Biochemist: A helix-borne histidine sits beside a hydrophobic stretch on our target, a TF-B3 domain-containing protein from Sesamum.

The target sequence is MGMAARAESKAKGKGGRRRGRPKNTFSTIGAEFFKVFLPHLTSHHLMIPPDFVKKCHRIIKERVTLKDTNGKKWHVDVEKTAKGSVFLKNGWPSFVAHHCLTPGDFLLFHYDGNYSFIVKIFGTNGCKKEPPPPPTTHVKIEPEI

The starting minibinder is SLEEELEELKEEILKEIEKIETKLAKVFREFMKALRKEDESSSSSSSSDSDSDSLMPKLKRRYRKYIKELLKLDNKYYKVEKLLQ

The two are predicted to dock like this:
Amino acid sequence: MGMAARAESKAKGKGGRRRGRPKNTFSTIGAEFFKVFLPHLTSHHLMIPPDFVKKCHRIIKERVTLKDTNGKKWHVDVEKTAKGSVFLKNGWPSFVAHHCLTPGDFLLFHYDGNYSFIVKIFGTNGCKKEPPPPPTTHVKIEPEI
Amino acid sequence: SLEEELEELKEEILKEIEKIETKLAKVFREFMKALRKEDESSSSSSSSDSDSDSLMPKLKRRYRKYIKELLKLDNKYYKVEKLLQ
């Protein structure tokens, strides 16, 4: 896919000197991965694709934020197994329940910075699913600014 | 041991799921490209009869086929997990 916007953010000489095998340390902005909702495998946790982990480990901390297209946020814990697999775990079932994910729903995770992913959901017919409107919950000033 | 063989089978199922999800992602990207081309050619002044649906039905069929395969593997994984309990 086109990556033209990154050319502008790469002001010459900034941070691109030597790092042994110099790899663009901020090239993970806009990174994406895909998953299909599978009721037995993904209802309680969701494995992040190993290739994504390998290429983009720096944007995966012990906790990430998932956002839907309405801007609602879910704070989700990341768990690494002894074998090196990486899972979204605590908090993920709340995302599943809120969006009423059904078998075969297609999920696009797009990294938008600050350890956050925007998640777009497509049904089995290929059409984008709208998230439900957010309920009125936790009325306190939720963002600590 | 049987437990080790079942754990290996679980890993094999997970790897197969990853392979199919990769193929499905390619189909999805083609679908999104097709949608962009329709947007670019949908100038309001010319609504000529176009055969734009011929690619979409093929992509839709492949998409559904991969989803069906993934759901079968999900059920197989569940059955293996029950045997390990």

Structural biologist: That histidine is the target's His40, and the binder lays two helices across the site. Every structure and outcome here is predicted, with no binding measurements behind it.

Biochemist: What does Phe28Tyr + Arg36Tyr + Asp74Phe do to the binder?

Structural biologist: It scores far below the starting design, our parent. In the parent, Asp74 on the second helix hydrogen-bonds to the target's His40 and the backbone of His40 and Leu41, which a phenyl ring cannot do. The mutant has no reliable pose, though, so blame is uncertain.

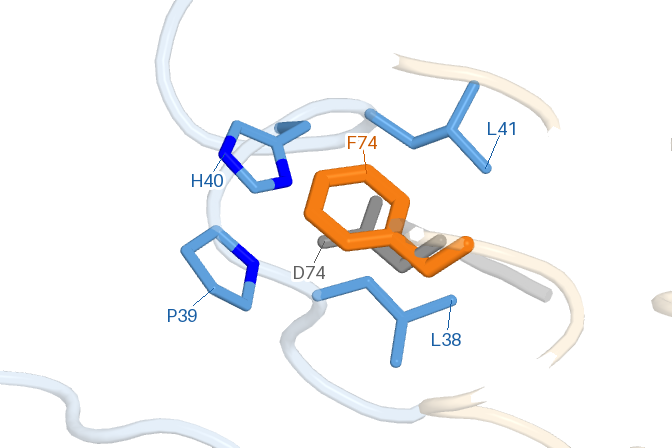
Asp74Phe laid onto the parent's pose near Leu38, His40 and Leu41, with the old side chain gray, the new one orange and target residues blue. Each close-up shows one of several predicted models, with close polar atoms joined by dashes; the text follows the consensus of the predictions, so the two can differ.

Biochemist: And Glu18Phe + Phe28Tyr + Ile67Phe?

Structural biologist: Predicted binding is weaker. Phe18 reaches the target's Pro49, Pro50 and Asp51, Phe67 adds Leu38 and Pro103, and Tyr28 stays on Phe106 and Phe122. But the binder's Leu24 and Leu71 lose their packing, so the added bulk may displace existing contacts.

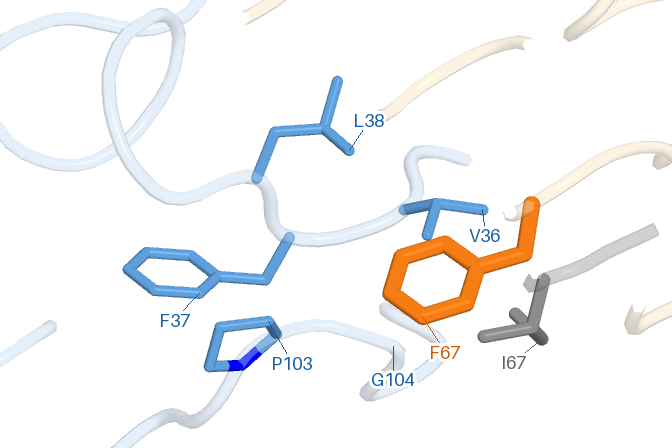
Ile67Phe with the target's Val36, Leu38, Pro103 and Gly104.

Biochemist: What about Glu21Asp + Phe31Tyr + Asp74Pro?

Structural biologist: It is expected to hurt badly, and no dependable pose emerges. Proline cannot supply Asp74's hydrogen bonds and tends to kink helices. The mutant also shortens Glu21, which pairs with the target's Lys35 in the parent.

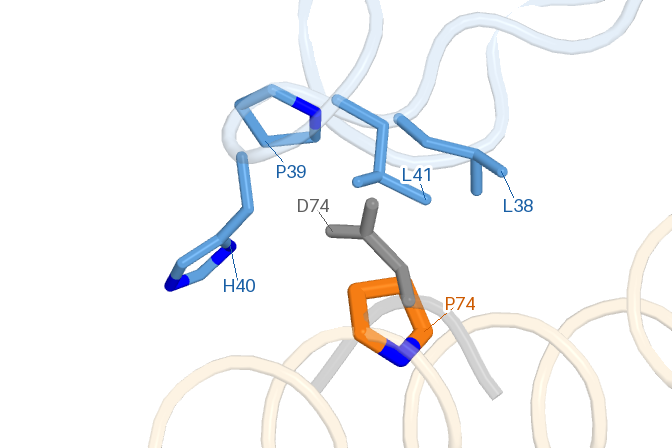
Asp74Pro near the target's Pro39, His40 and Leu41.

Biochemist: How does Leu14Phe + Ala25Met + Asp74Met fare?

Structural biologist: It is predicted to impair binding severely. Met74 lies against the target's Leu38, Pro39 and His40 but makes no hydrogen bonds, suggesting that packing cannot replace them. Phe14 trades the target's Leu41 for Met47, while Met25 keeps Phe34 and adds Pro49.

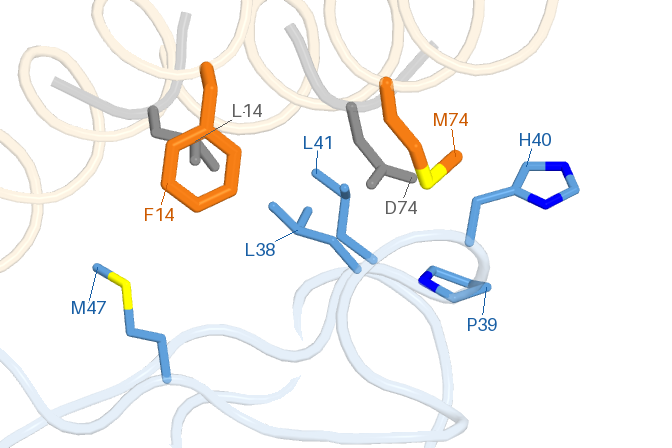
Asp74Met and Leu14Phe with the target's Leu38, His40, Leu41 and Met47.

Biochemist: What happens with Thr22Phe + Met56Ile + Tyr63Phe?

Structural biologist: This mutant scores above the parent and replaces it. Phe63 still rests on the target's Phe106 and Thr124, but gives up the tyrosine's hydrogen bond to the Gly123 backbone. Positions 22 and 56 make no lasting contact before or after, so the contacts leave the gain unexplained.

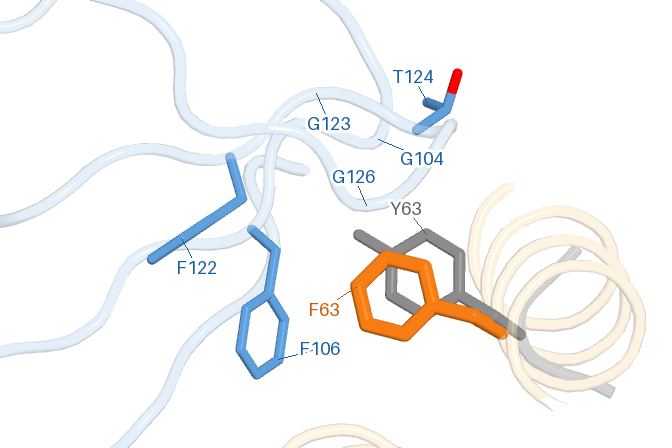
Tyr63Phe beside the target's Phe106, Gly123 and Thr124.

Biochemist: From that parent, Phe28Leu + Lys60Thr + Asp74Met?

Structural biologist: Predicted binding is much weaker, with no trustworthy pose. The mutant removes both Asp74's carboxylate and the first helix's Phe28 ring, which nestles among the target's Phe34, Phe106 and Phe122. Either could matter.

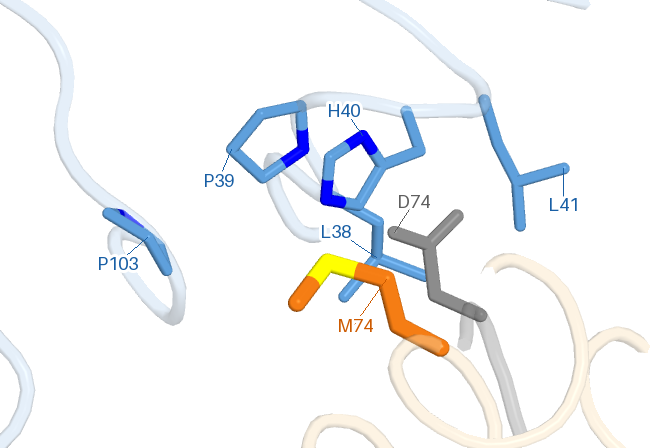
Asp74Met near the target's Leu38, His40 and Leu41.

Biochemist: And Ala25Thr + Ser54Lys + Tyr78His?

Structural biologist: It scores level with the parent, which stays. Thr25 touches the target's Phe34 as alanine does, His78 takes over the tyrosine's contact with His40, and position 54 remains off the interface.

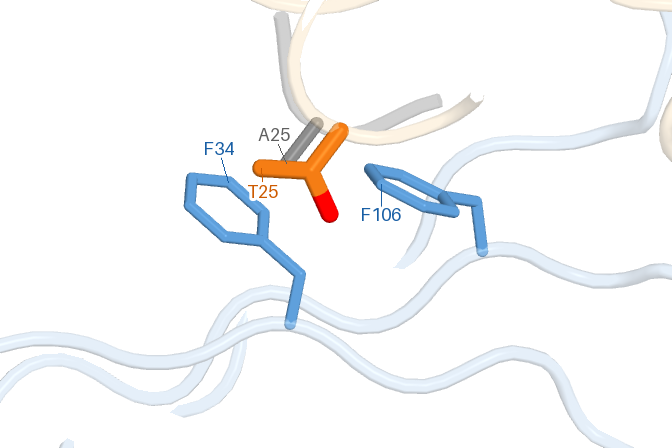
Ala25Thr beside the target's Phe34 and Phe106.

Biochemist: What does Glu21Asp + Phe28Val + Tyr77Met give?

Structural biologist: It is expected to reduce affinity. Asp21 keeps the salt bridge to the target's Lys35 but loses the hydrogen bond to the Val36 backbone, and Val28 no longer reaches Phe122. Both side chains seem too short. Met77 keeps the target's Leu41 and adds His40.

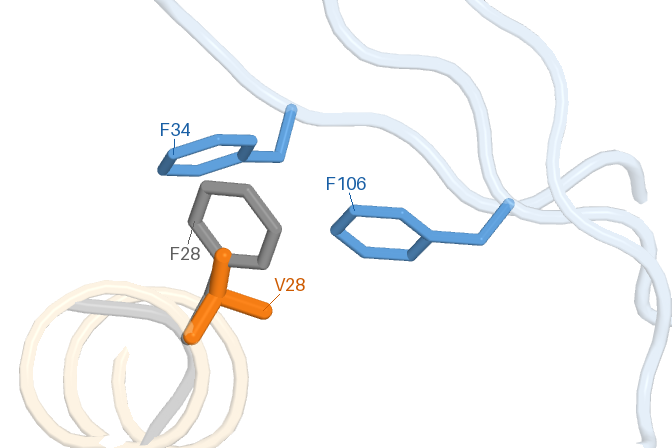
Phe28Val near the target's Phe34 and Phe106, with the old binder laid onto the new pose.

Biochemist: How about Glu18Lys + Ala25Leu + Asp74Asn?

Structural biologist: It scores far below the parent. Asn74 is about aspartate's size, yet keeps only the hydrogen bond to the target's His40 backbone, hinting that the carboxylate itself matters. Leu25 stays on the target's Phe34, but Lys18 leaves Pro50, and the binder's Glu21 and Phe28 also shed contacts.

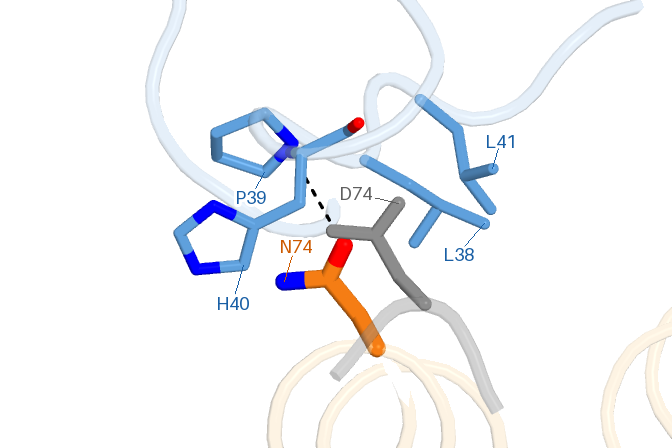
Asp74Asn with the target's Leu38, His40 and Leu41.

Biochemist: And Leu14Met + Phe63Leu + Leu70Phe?

Structural biologist: That is expected to hurt considerably. Met14 only grazes the target's Leu41, and Leu63 keeps Phe106 but loses Thr124. Phe70 adds Leu38 to its Val36 contact while the binder's Ile67 comes off Val36. The hydrophobic surfaces probably fit less well.

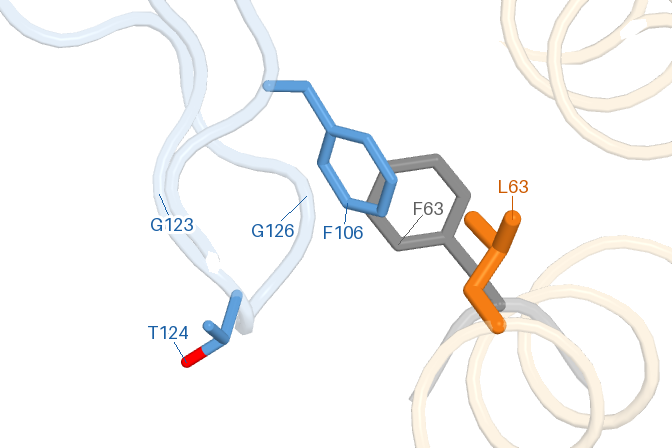
Phe63Leu near the target's Phe106 and Thr124.

Biochemist: What of Phe31Met + Lys60Glu + Tyr77Lys?

Structural biologist: It is predicted to impair binding. Positions 31 and 60 lose faint contacts with the target's loop at Gly126 and Asn125. Lys77 still touches the target's Leu41, perhaps bringing an unwelcome charge near that nonpolar side chain, but such small contact changes settle little.

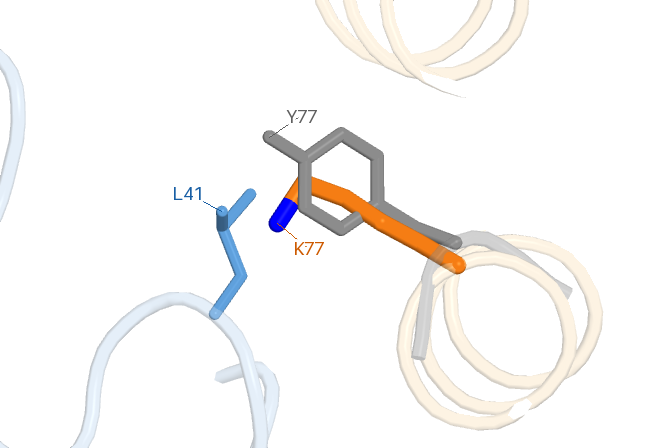
Tyr77Lys beside the target's Leu41.

Biochemist: What comes of Lys60Leu + Phe63Trp + Tyr77Ile?

Structural biologist: Predicted binding is essentially unchanged, so the parent stands. Trp63 holds the target's Phe106 without Thr124, Leu60 skims the loop, and Ile77 only brushes Leu41. The binder's Phe28 picks up Leu108. A larger ring at 63 seems tolerable in this combination.

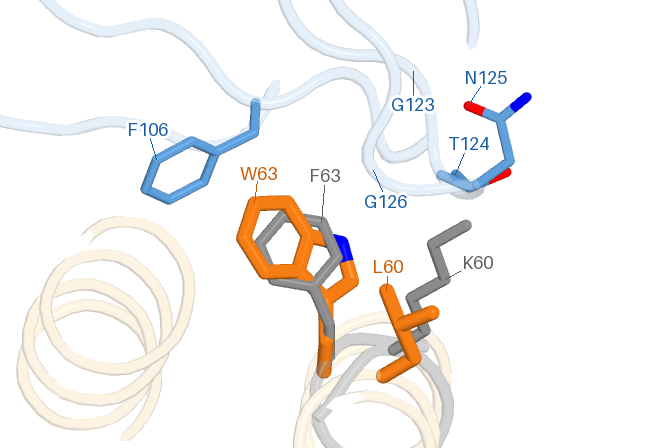
Phe63Trp and Lys60Leu with the target's Phe106, Thr124, Asn125 and Gly126.

Biochemist: And Leu70Gln + Asp74Glu + Tyr77Ile?

Structural biologist: It is expected to reduce affinity sharply. Glu74 keeps both backbone hydrogen bonds but loses the one to the target's His40 side chain. Gln70 leaves Val36 for Leu38, and the pose shifts. Ile77 also appears in a neutral mutant, so I suspect the longer acid or the polar residue at 70.

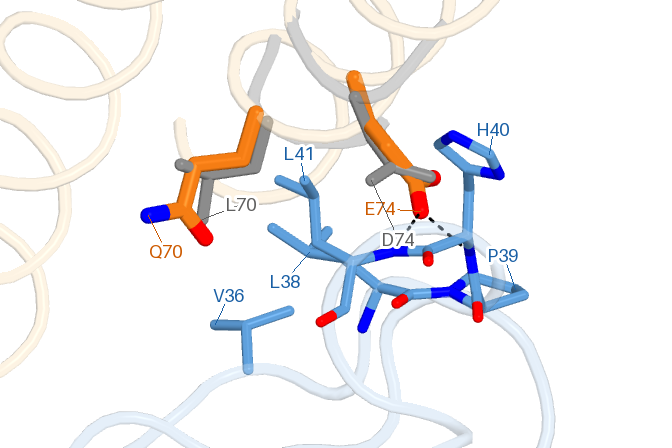
Asp74Glu and Leu70Gln with the target's Val36, Leu38, His40 and Leu41.

Biochemist: How does Phe28His + Leu71Pro + Tyr77Phe do?

Structural biologist: Predicted binding is far weaker. His28 touches the same three target phenylalanines, though it is more polar, and Phe77 stays on Leu41. Pro71 abandons the target's Pro103 and Gly104 and may distort the second helix just before Asp74.

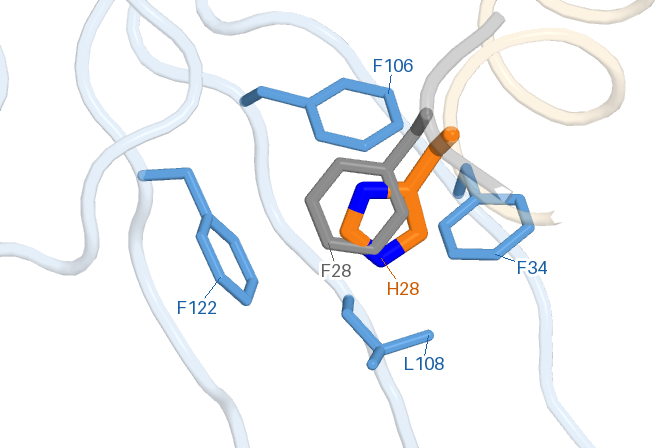
Phe28His among the target's Phe34, Phe106 and Phe122.

Biochemist: What about Phe28Tyr + Leu70Trp + Asp74Arg?

Structural biologist: It scores well below the parent, and the binder cannot be placed with confidence. Arginine puts a long, positive hydrogen-bond donor where the target's backbone appears to want an acceptor. Both other mutations add bulk at the interface, so the cause stays open.

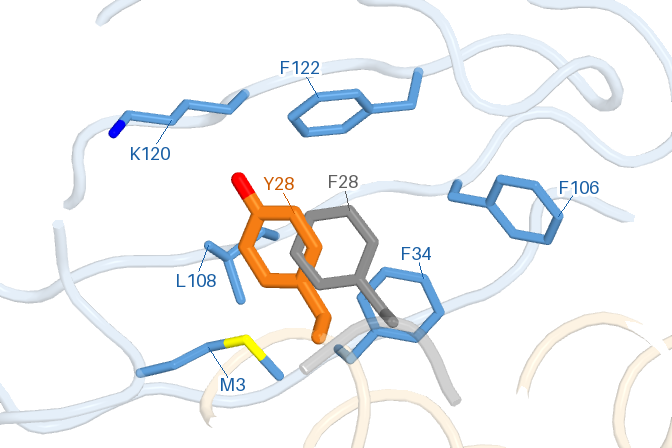
Phe28Tyr near the target's Phe34, Phe106, Leu108 and Phe122.

Biochemist: And Ile17Leu + Glu21Phe + Phe28Ala?

Structural biologist: This one is expected to hurt. Phe21 lies on the target's Phe34 and Lys35, but forfeits the salt bridge and the Val36 backbone bond. Ala28 retains only Phe34, and Leu17 has just a slight hold on Leu38. The first helix seems to lose both polar and nonpolar grip.

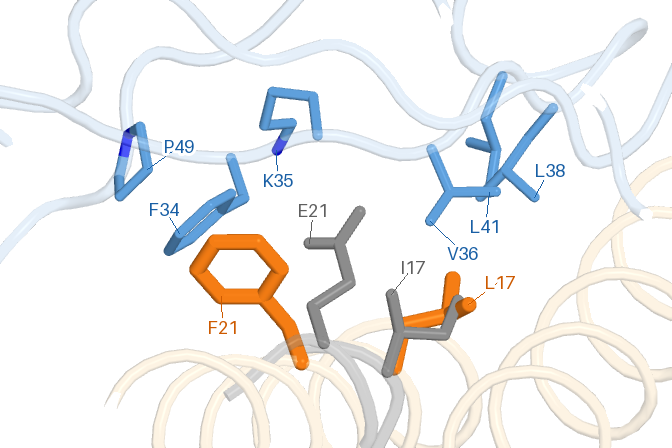
Glu21Phe and Ile17Leu with the target's Phe34, Lys35, Val36 and Leu38.

Biochemist: What does Phe28Val + Leu70Ile + Asp74Tyr do?

Structural biologist: It is predicted to impair binding greatly. Tyr74 still hydrogen-bonds to the target's His40, but misses the Leu41 backbone. Val28 keeps only Phe106, while Ile70 touches Val36 and Leu38. Weakening both ends of the interface probably outweighs the added packing.

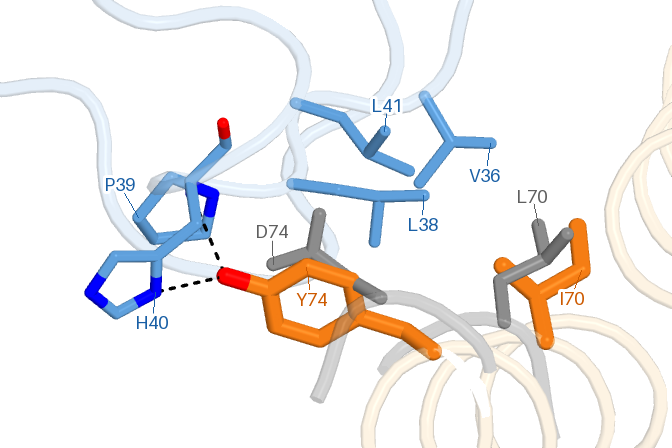
Asp74Tyr and Leu70Ile with the target's Val36, Leu38, His40 and Leu41.

Biochemist: How about Lys19Glu + Ala25Tyr + Lys60Gln?

Structural biologist: It is expected to enhance affinity and becomes the parent. Tyr25 keeps the target's Phe34, reaches Ala7 and hydrogen-bonds to Glu32, so both ring and hydroxyl find partners. Gln60 turns a glancing contact into a hydrogen bond with the Asn125 backbone. Glu19 stays off the interface, while the binder's Glu11 gains a salt bridge to Lys83. No mutation can be credited alone.

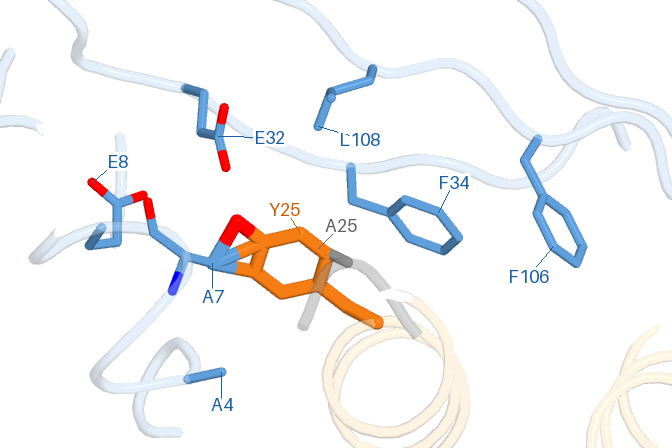
Ala25Tyr with the target's Ala7, Glu32 and Phe34.

Biochemist: And from there, Lys26Asn + Phe28Tyr + Tyr78Thr?

Structural biologist: It scores below the parent. Tyr28 keeps the target's three phenylalanines and adds Leu108, Thr78 still meets His40, and position 26 makes no stable contact. However, the binder's Leu24 and Ile67 both come off Phe106, so the hydroxyl may disturb that hydrophobic cluster.

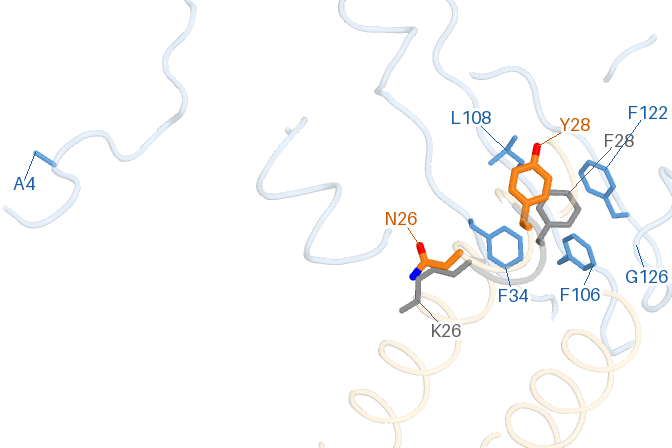
Phe28Tyr and Lys26Asn with the target's Phe34, Phe106, Leu108 and Phe122.

Biochemist: Which design comes out best overall?

Structural biologist: The one carrying Lys19Glu + Thr22Phe + Ala25Tyr + Met56Ile + Lys60Gln + Tyr63Phe. It scores above the start, with a confidently predicted interface in which Phe22 now touches the target's Ala4.

Its sequence is SLEEELEELKEEILKEIEEIEFKLYKVFREFMKALRKEDESSSSSSSSDSDSDSLIPKLQRRFRKYIKELLKLDNKYYKVEKLLQ

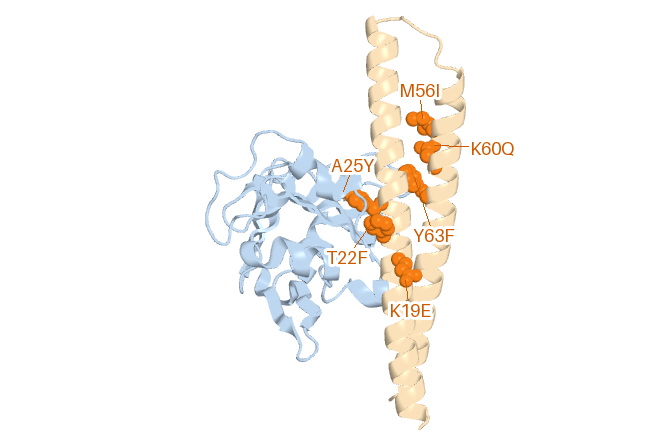
The final complex, with the target pale blue, the binder pale orange and side chains that differ from the start as orange spheres.

Biochemist: So what does this target want from a binder?

Structural biologist: The predictions favor a short carboxylate at binder position 74, facing the target's His40 and Leu41, and phenylalanine at 28, among Phe34, Phe106 and Phe122. Every mutant altering either scores lower, although always with other mutations alongside. Glu21 has the length to engage both the target's Lys35 and the Val36 backbone.

Around these, the predictions favor aliphatic side chains at binder positions 14, 17, 24, 67, 70 and 71, and an aromatic ring at 63. Tyr25 and Gln60 offer extra hydrogen bonds at the edges, while 77 and 78 tolerate some change. Avoid proline in the second helix, smaller or more polar residues at 28, and trading Asp74's hydrogen bonds for bulk.